The target is a NifU family protein from an Actinomycetes bacterium.

Target sequence: MSEQATLIEGNLTDLSTALAADGYRLSVADVSAHGLRLDIEALSDACPDCLVPPPVMETIVRAAIPDADRFTTIDITYPEAATTHG

Starting binder sequence: HPPFVVERRAAADDALRLLERELRGMRGAREEWRLVRDFVRRHRVRRLLVIVVHMADSPTRRYVLVRPLGQAVDKRDRRAVQRRILEIARAN

Structure prediction before any mutation:
């Protein structure tokens, strides 16, 4: 895991704690100069109606990361396929 | 203006006061606040993480996330409360 990804995971600790309480795992999938990819994985006990809409989630992520404007895109993959098979 | 976030880790009474202030005057806010207050009382919650997200396109469009800190609470009850809070936000 890159040093940038580790720093970003640190910035997202509160969000990760909140998501874990609802049965979701947040992880950094990729970091580039202007792009950030995050994955939200549903765990076996995930609460399907407990996630905020993707634009709301992006707002939380941008607020948590210093200088988040450097990321032209923040792409957050939601786990709909995983939750339908759980 | 851009959307913004108010995030606080606080003693439960302070978290409830912050929540009331951030949601003041918003439709459904009293019910959201009561859901959190009743949850705090029911589980004797001492500390909360509260995240309030204010959306840019409406001063009344907001989303609230709450999580007890440093205590075990019944997961089903907490998730039901969280789900109801989000349901109220979507309806307003």
């Amino acid at each position: 895991m890159s040093e940038q990804a580790t720093l970003i995971e640190g910035n997202l600790t509160d969000l990760s704690t909140a998501l874990a309480a609802d049965g979701y795992r947040l992880s950094v999938a990729d970091v580039s100069a202007h792009g950030l990819r995050l994955d939200i994985e549903a765990l076996s006990d995930a609460c399907p109606d407990c996630l905020v809409p993707p634009p709301v989630m992006e707002t939380i992520v941008r607020a948590a990361i210093p200088d988040a404007d450097r990321f032209t895109t923040i792409d957050i993959t939601y786990p709909e396929a995983a939750t339908t098979h759980g | 203006h851009p959307p913004f976030v108010v995030e606080r880790r606080a003693a439960a009474d302070d978290a409830l006061r912050l929540l009331e202030r951030e949601l003041r005057g918003m439709r459904g806010a009293r019910e959201e606040w009561r859901l959190v207050r009743d949850f705090v009382r029911r589980h004797r919650v001492r500390r909360l993480l509260v995240i309030v997200v204010h959306m840019a396109d409406s001063p009344t469009r907001r989303y609230v996330l709450v999580r007890p800190l440093g205590q075990a609470v019944d997961k089903r009850d907490r998730r039901a409360v969280q789900r109801r809070i989000l349901e109220i936000a979507r309806a307003n």

All structures and binding effects described here are model predictions, and experiments might show otherwise.

The binder mutation R9E is predicted to impair binding severely relative to the starting design, which serves as the parent sequence until a mutant improves on it. R9, on strand 1, forms a salt bridge with target D14, whereas glutamate finds no stable partner and is probably repelled by the aspartate. Binder R79 and R83 also lose contacts.

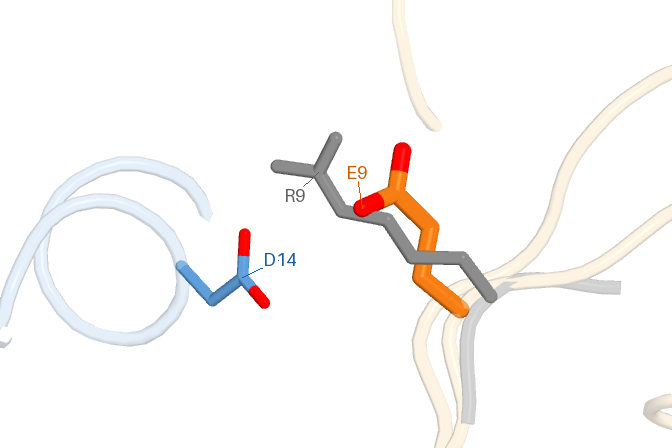
R9E is shown with the old side chain in gray, the new one in orange and target D14 in blue. Only one of the repeated predictions is pictured each time, with dashes for its possible hydrogen bonds; the description keeps to bonds found in a majority of the models.

R9V + R90F is disfavored by the calculation. Valine gives up the salt bridge to target D14, while on helix 3 phenylalanine exchanges a hydrogen bond to the backbone of target L51 for packing against P53. The missing charge pair is a plausible cause, but the two effects cannot be separated.

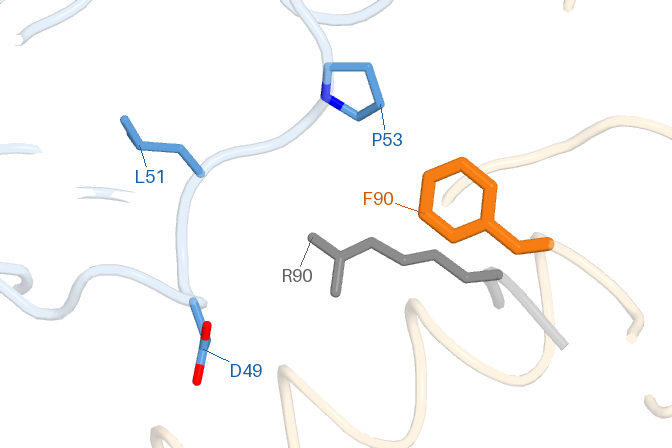
R90F is shown with target D49, L51 and P53.

The R79K mutant is expected to be a much weaker binder. From helix 3, R79 hydrogen-bonds to the target backbone at A21 and D45, forms a salt bridge with D45 and lies against D22 and C47. Lysine keeps the packing and the D45 backbone bond but loses the other two interactions, suggesting that this site needs the reach and multiple donors of arginine.

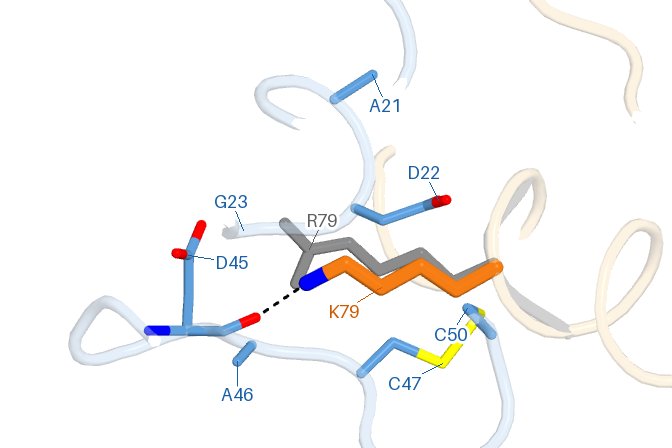
R79K is shown among target residues including A21, D22, D45 and C47.

L65Q, on strand 3, leaves predicted binding about the same, and the parent sequence is kept. Both side chains only graze target V52 and I60, which may explain why a polar group is tolerated. Elsewhere, binder M55 gains contact with target P55, while binder R78 and R90 lose their backbone hydrogen bonds to the target.

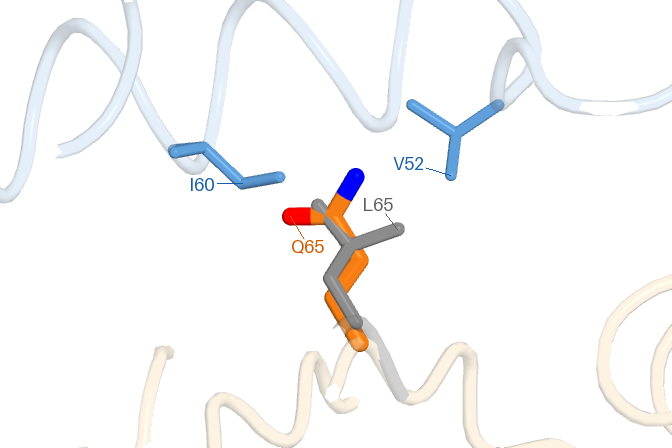
L65Q is shown beside target V52 and I60.

For R9F + L49P, the calculation predicts greatly impaired binding. Both original residues engage target D14, R9 by charge and L49 by packing from strand 2. The mutant cannot be placed reliably, so its contacts are unknown. Removing the charge could contribute, as could introducing proline, which lacks the amide hydrogen used in strand pairing.

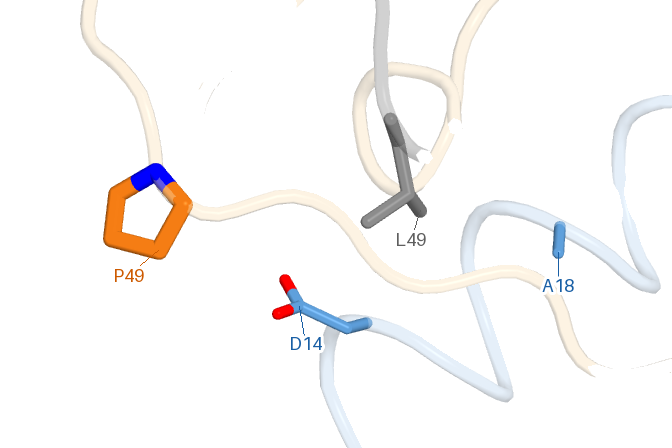
L49P is overlaid on the parent pose near target D14 and A18.

R83Y is strongly disfavored. The helix 3 arginine rests against target D49, and with tyrosine no dependable binding mode emerges. A rigid, neutral ring may suit this acidic neighbor less well than a flexible, positive side chain.

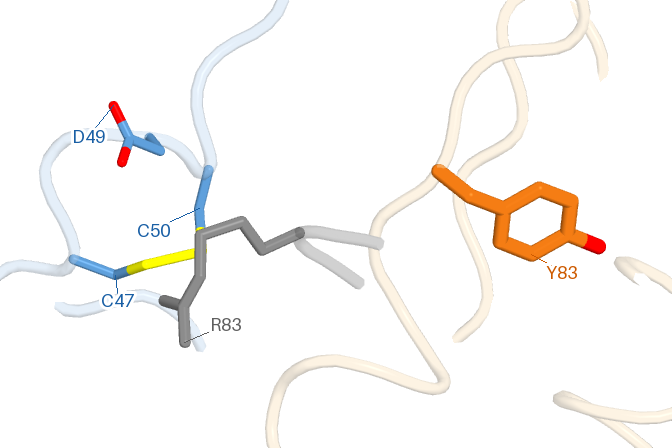
R83Y is superimposed on the parent pose with target C47, D49 and C50.

With R79P, a far weaker binder is expected. The complex is too uncertain to assign contacts, but proline cannot supply the hydrogen bonds and salt bridge that arginine makes around target A21 and D45. It may also distort helix 3.

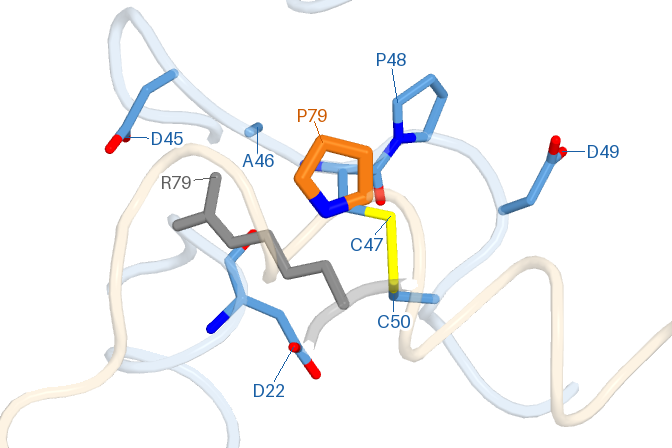
R79P is laid onto the parent pose near target D22, D45 and C47.

K75Q + R90P is predicted to impair binding sharply. Binder position 75 stays in marginal contact with target D45, while proline loses the hydrogen bond from R90 to the target L51 backbone. Binder R79 also loses its salt bridge to target D45, and binder L86 its packing on target C50. A disturbed helix 3 would fit these losses, though neither mutation is tested alone.

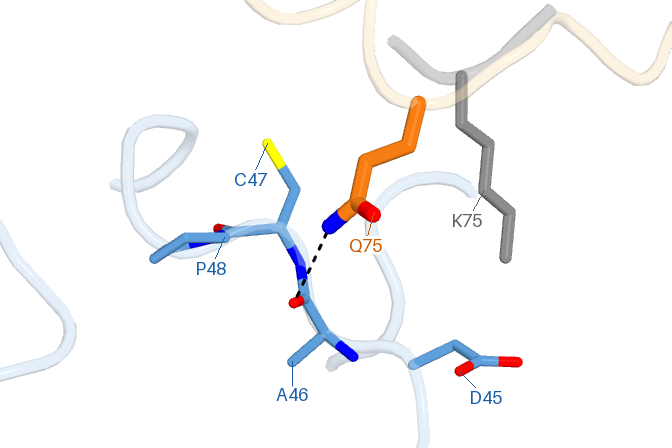
K75Q is shown near target D45 to P48, with the parent binder laid onto the mutant pose.

The calculation strongly disfavors V53I + Q82R. On strand 2, V53 nestles against target V56, T59 and I60, whereas Q82 on helix 3 only brushes target D22. Isoleucine might crowd a snug site, but with paired mutations and no trustworthy model of the complex, the cause remains open.

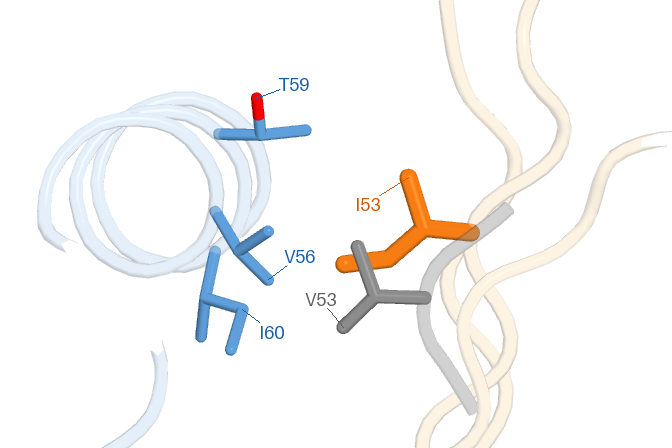
V53I is shown against target V56, T59 and I60.

L86W is expected to weaken binding greatly. The helix 3 leucine sits against target C50, and the mutant has no well-defined placement. The indole may simply be too bulky to fit beside this target loop.

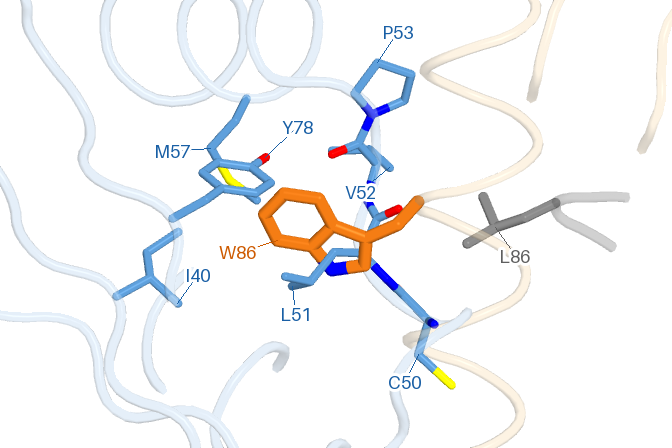
L86W is overlaid on the parent pose among target residues including C50, L51, V52 and P53.

Y63M brings a large predicted loss of binding. The strand 3 tyrosine covers target V52, P53 and V56. Methionine retains P53 and V56, and binder P3 loses contact with target T59. A flexible chain is probably a poor substitute for an aromatic face, which packs well against proline.

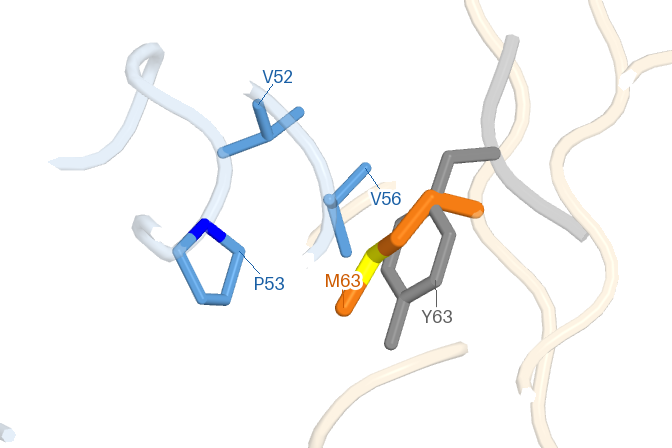
Y63M is shown with target V52, P53 and V56.

M55E is predicted to impair binding. This loop methionine leans on target V56, which glutamate scarcely reaches, and binder R90 loses its hydrogen bond to target L51. A carboxylate is likely ill suited to this nonpolar surface because it is costly to strip of water.

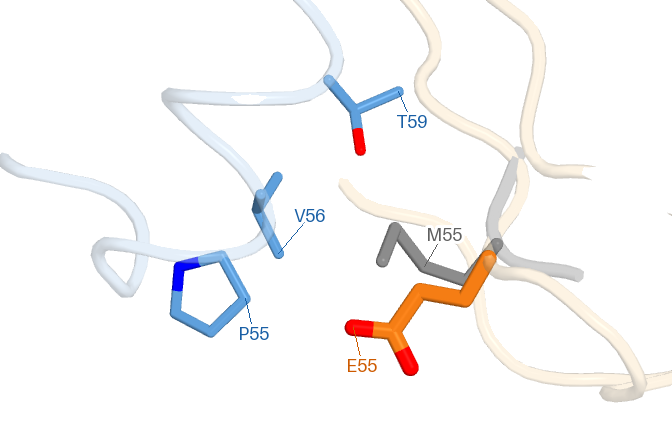
M55E is shown near target P55, V56 and T59.

L65V is disfavored by the calculation. Valine keeps a glancing contact with target V52 but no longer reaches I60. Since glutamine is tolerated here, the shorter, β-branched shape may matter more than polarity.

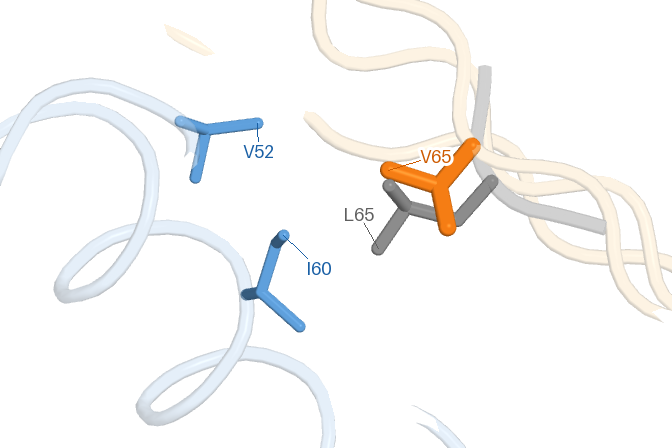
L65V is shown beside target V52 and I60.

The F4Q + I51V mutant is expected to be a much weaker binder. F4 on strand 1 and I51 on strand 2 lightly touch target T59 and I60, respectively, and neither replacement holds a stable contact. Such small losses do not explain the size of the effect, which might involve the binder's own packing.

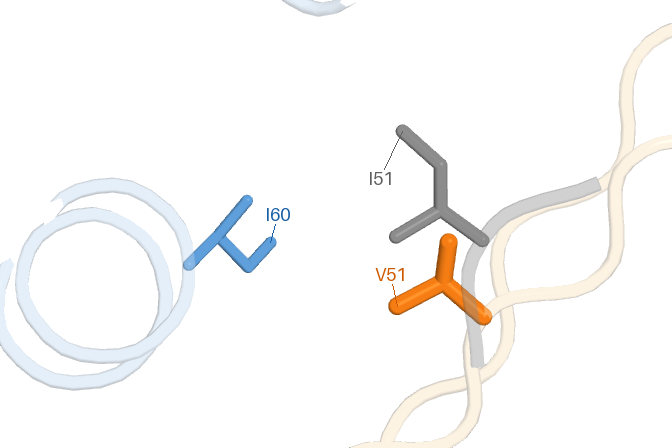
I51V is shown with target I60.

R78Q is predicted to improve binding, and this mutant becomes the parent sequence. The helix 3 arginine packs against target A21, hydrogen-bonds to its backbone and pairs with D22, whereas glutamine only skims both residues. The bond from binder R90 to target L51 disappears too. These losses do not account for the gain, but they suggest that those interactions are dispensable.

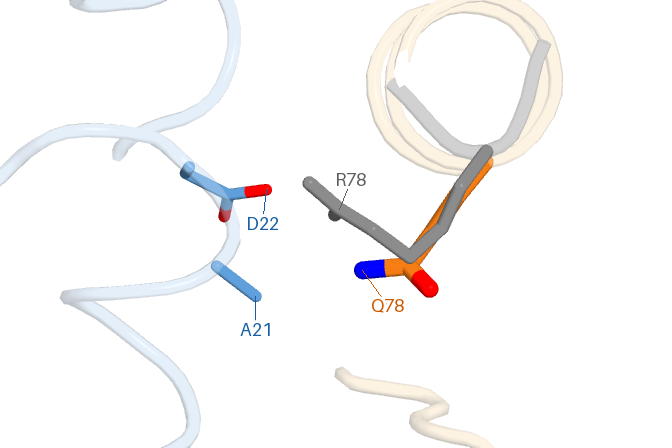
R78Q is shown beside target A21 and D22.

E7K has essentially no effect on predicted binding and is not carried forward. Lysine on strand 1 replaces a like-charge approach to target D14 with packing and a salt bridge, and binder L49 also comes against D14. The added pair may be worth little because binder R9 already offers that aspartate a partner.

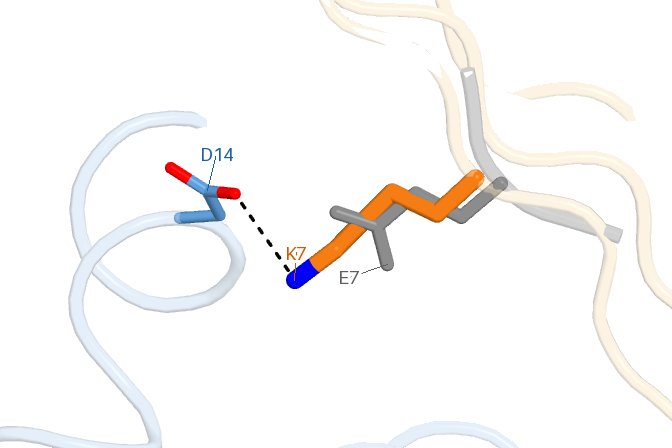
E7K is shown with target D14.

R67E + K75R is heavily disfavored. In the current parent sequence, R67 on strand 3 lies against target A18, hydrogen-bonds to its backbone and forms a salt bridge with D22, while binder K75 pairs with target D45. The mutant yields no reliable complex. Charge reversal beside D22 is a likely problem, although a contribution from K75R cannot be excluded.

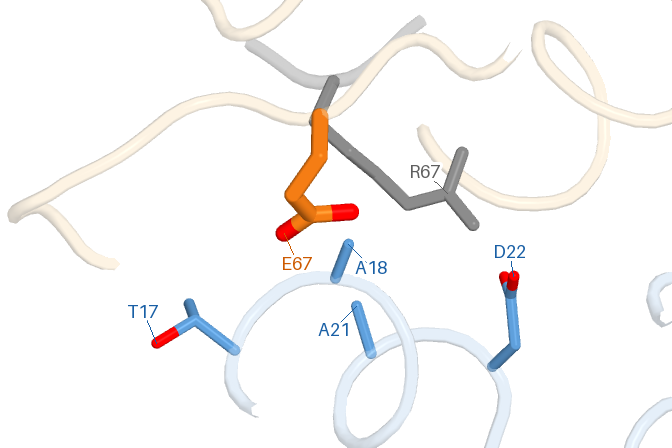
R67E is shown with target T17, A18, A21 and D22.

A11S + Y63W is favored by the calculation, and both mutations join R78Q in the parent sequence. Position 11 on strand 1 has no persistent target contact before or after. Tryptophan packs against target P53 and V56 but not V52. Binder M55 gains contact with target T59 and binder R90 bonds to the target D49 backbone, while binder P3 and R79 lose contact with target T59 and C50, respectively. Tryptophan has the same partners as the disfavored methionine, which points to the value of a broad aromatic ring, though its effect is not isolated from A11S.

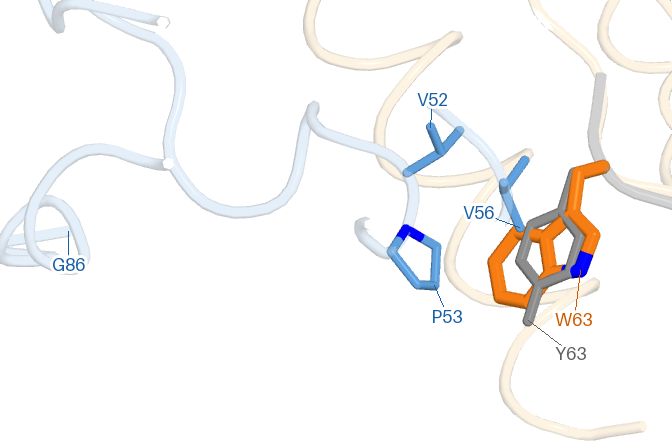
Y63W is shown with target V52, P53, V56 and G86.

L65R + R67T is expected to give a weaker binder and is not adopted. The new R65 hydrogen-bonds to the target backbone at A18 and C50 and takes over the D22 salt bridge, leaving T67 only its packing against A18. Binder E7 and W63 gain contacts, while binder M55 loses target P55. The new bonds may not repay the cost of placing a charge near nonpolar target V52 and I60, but either mutation could be responsible.

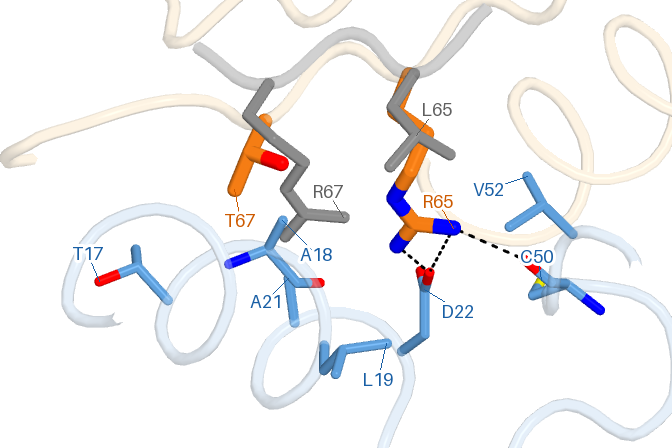
L65R + R67T is shown among target residues including A18, D22, C50 and V52.

The best design overall carries A11S + Y63W + R78Q. Its interface is modelled with confidence, and it is expected to be a much stronger binder than the starting design.

Final binder sequence: HPPFVVERRASADDALRLLERELRGMRGAREEWRLVRDFVRRHRVRRLLVIVVHMADSPTRRWVLVRPLGQAVDKRDQRAVQRRILEIARAN

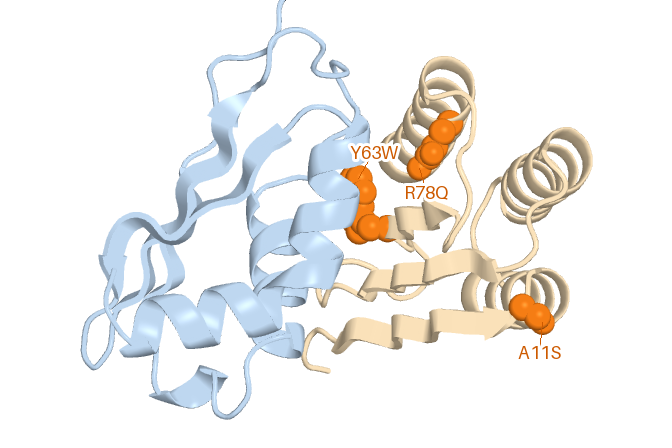
The final complex is shown with the target in pale blue, the binder in pale orange and the side chains from A11S + Y63W + R78Q as orange spheres.

Against this target, the predictions favor a fitted nonpolar patch accompanied by well-placed arginines. Binder V5, I51, V53 and M55 cover the helical target surface formed by P55, V56, T59, I60 and A63. Binder position 63 does best with an aromatic ring over target P53 and V56, and position 86 with leucine rather than tryptophan beside target C50 and L51. Binder R9, R67 and R79 pair with target D14, D22 and D45, respectively, while binder R83 and R90 meet target D49. The case for arginine itself is clearest at position 79, where it also bonds to the target backbone and even lysine falls far short.

The calculations disfavor mutants with acidic residues at binder positions 9, 55 or 67, large rings at 83 or 86, valine at 65, or proline within the contacting strands and helix. They also do not reward every polar contact: a salt bridge from position 7 brings no clear benefit, and at position 78 a lightly touching glutamine is preferred to a salt-bridging arginine.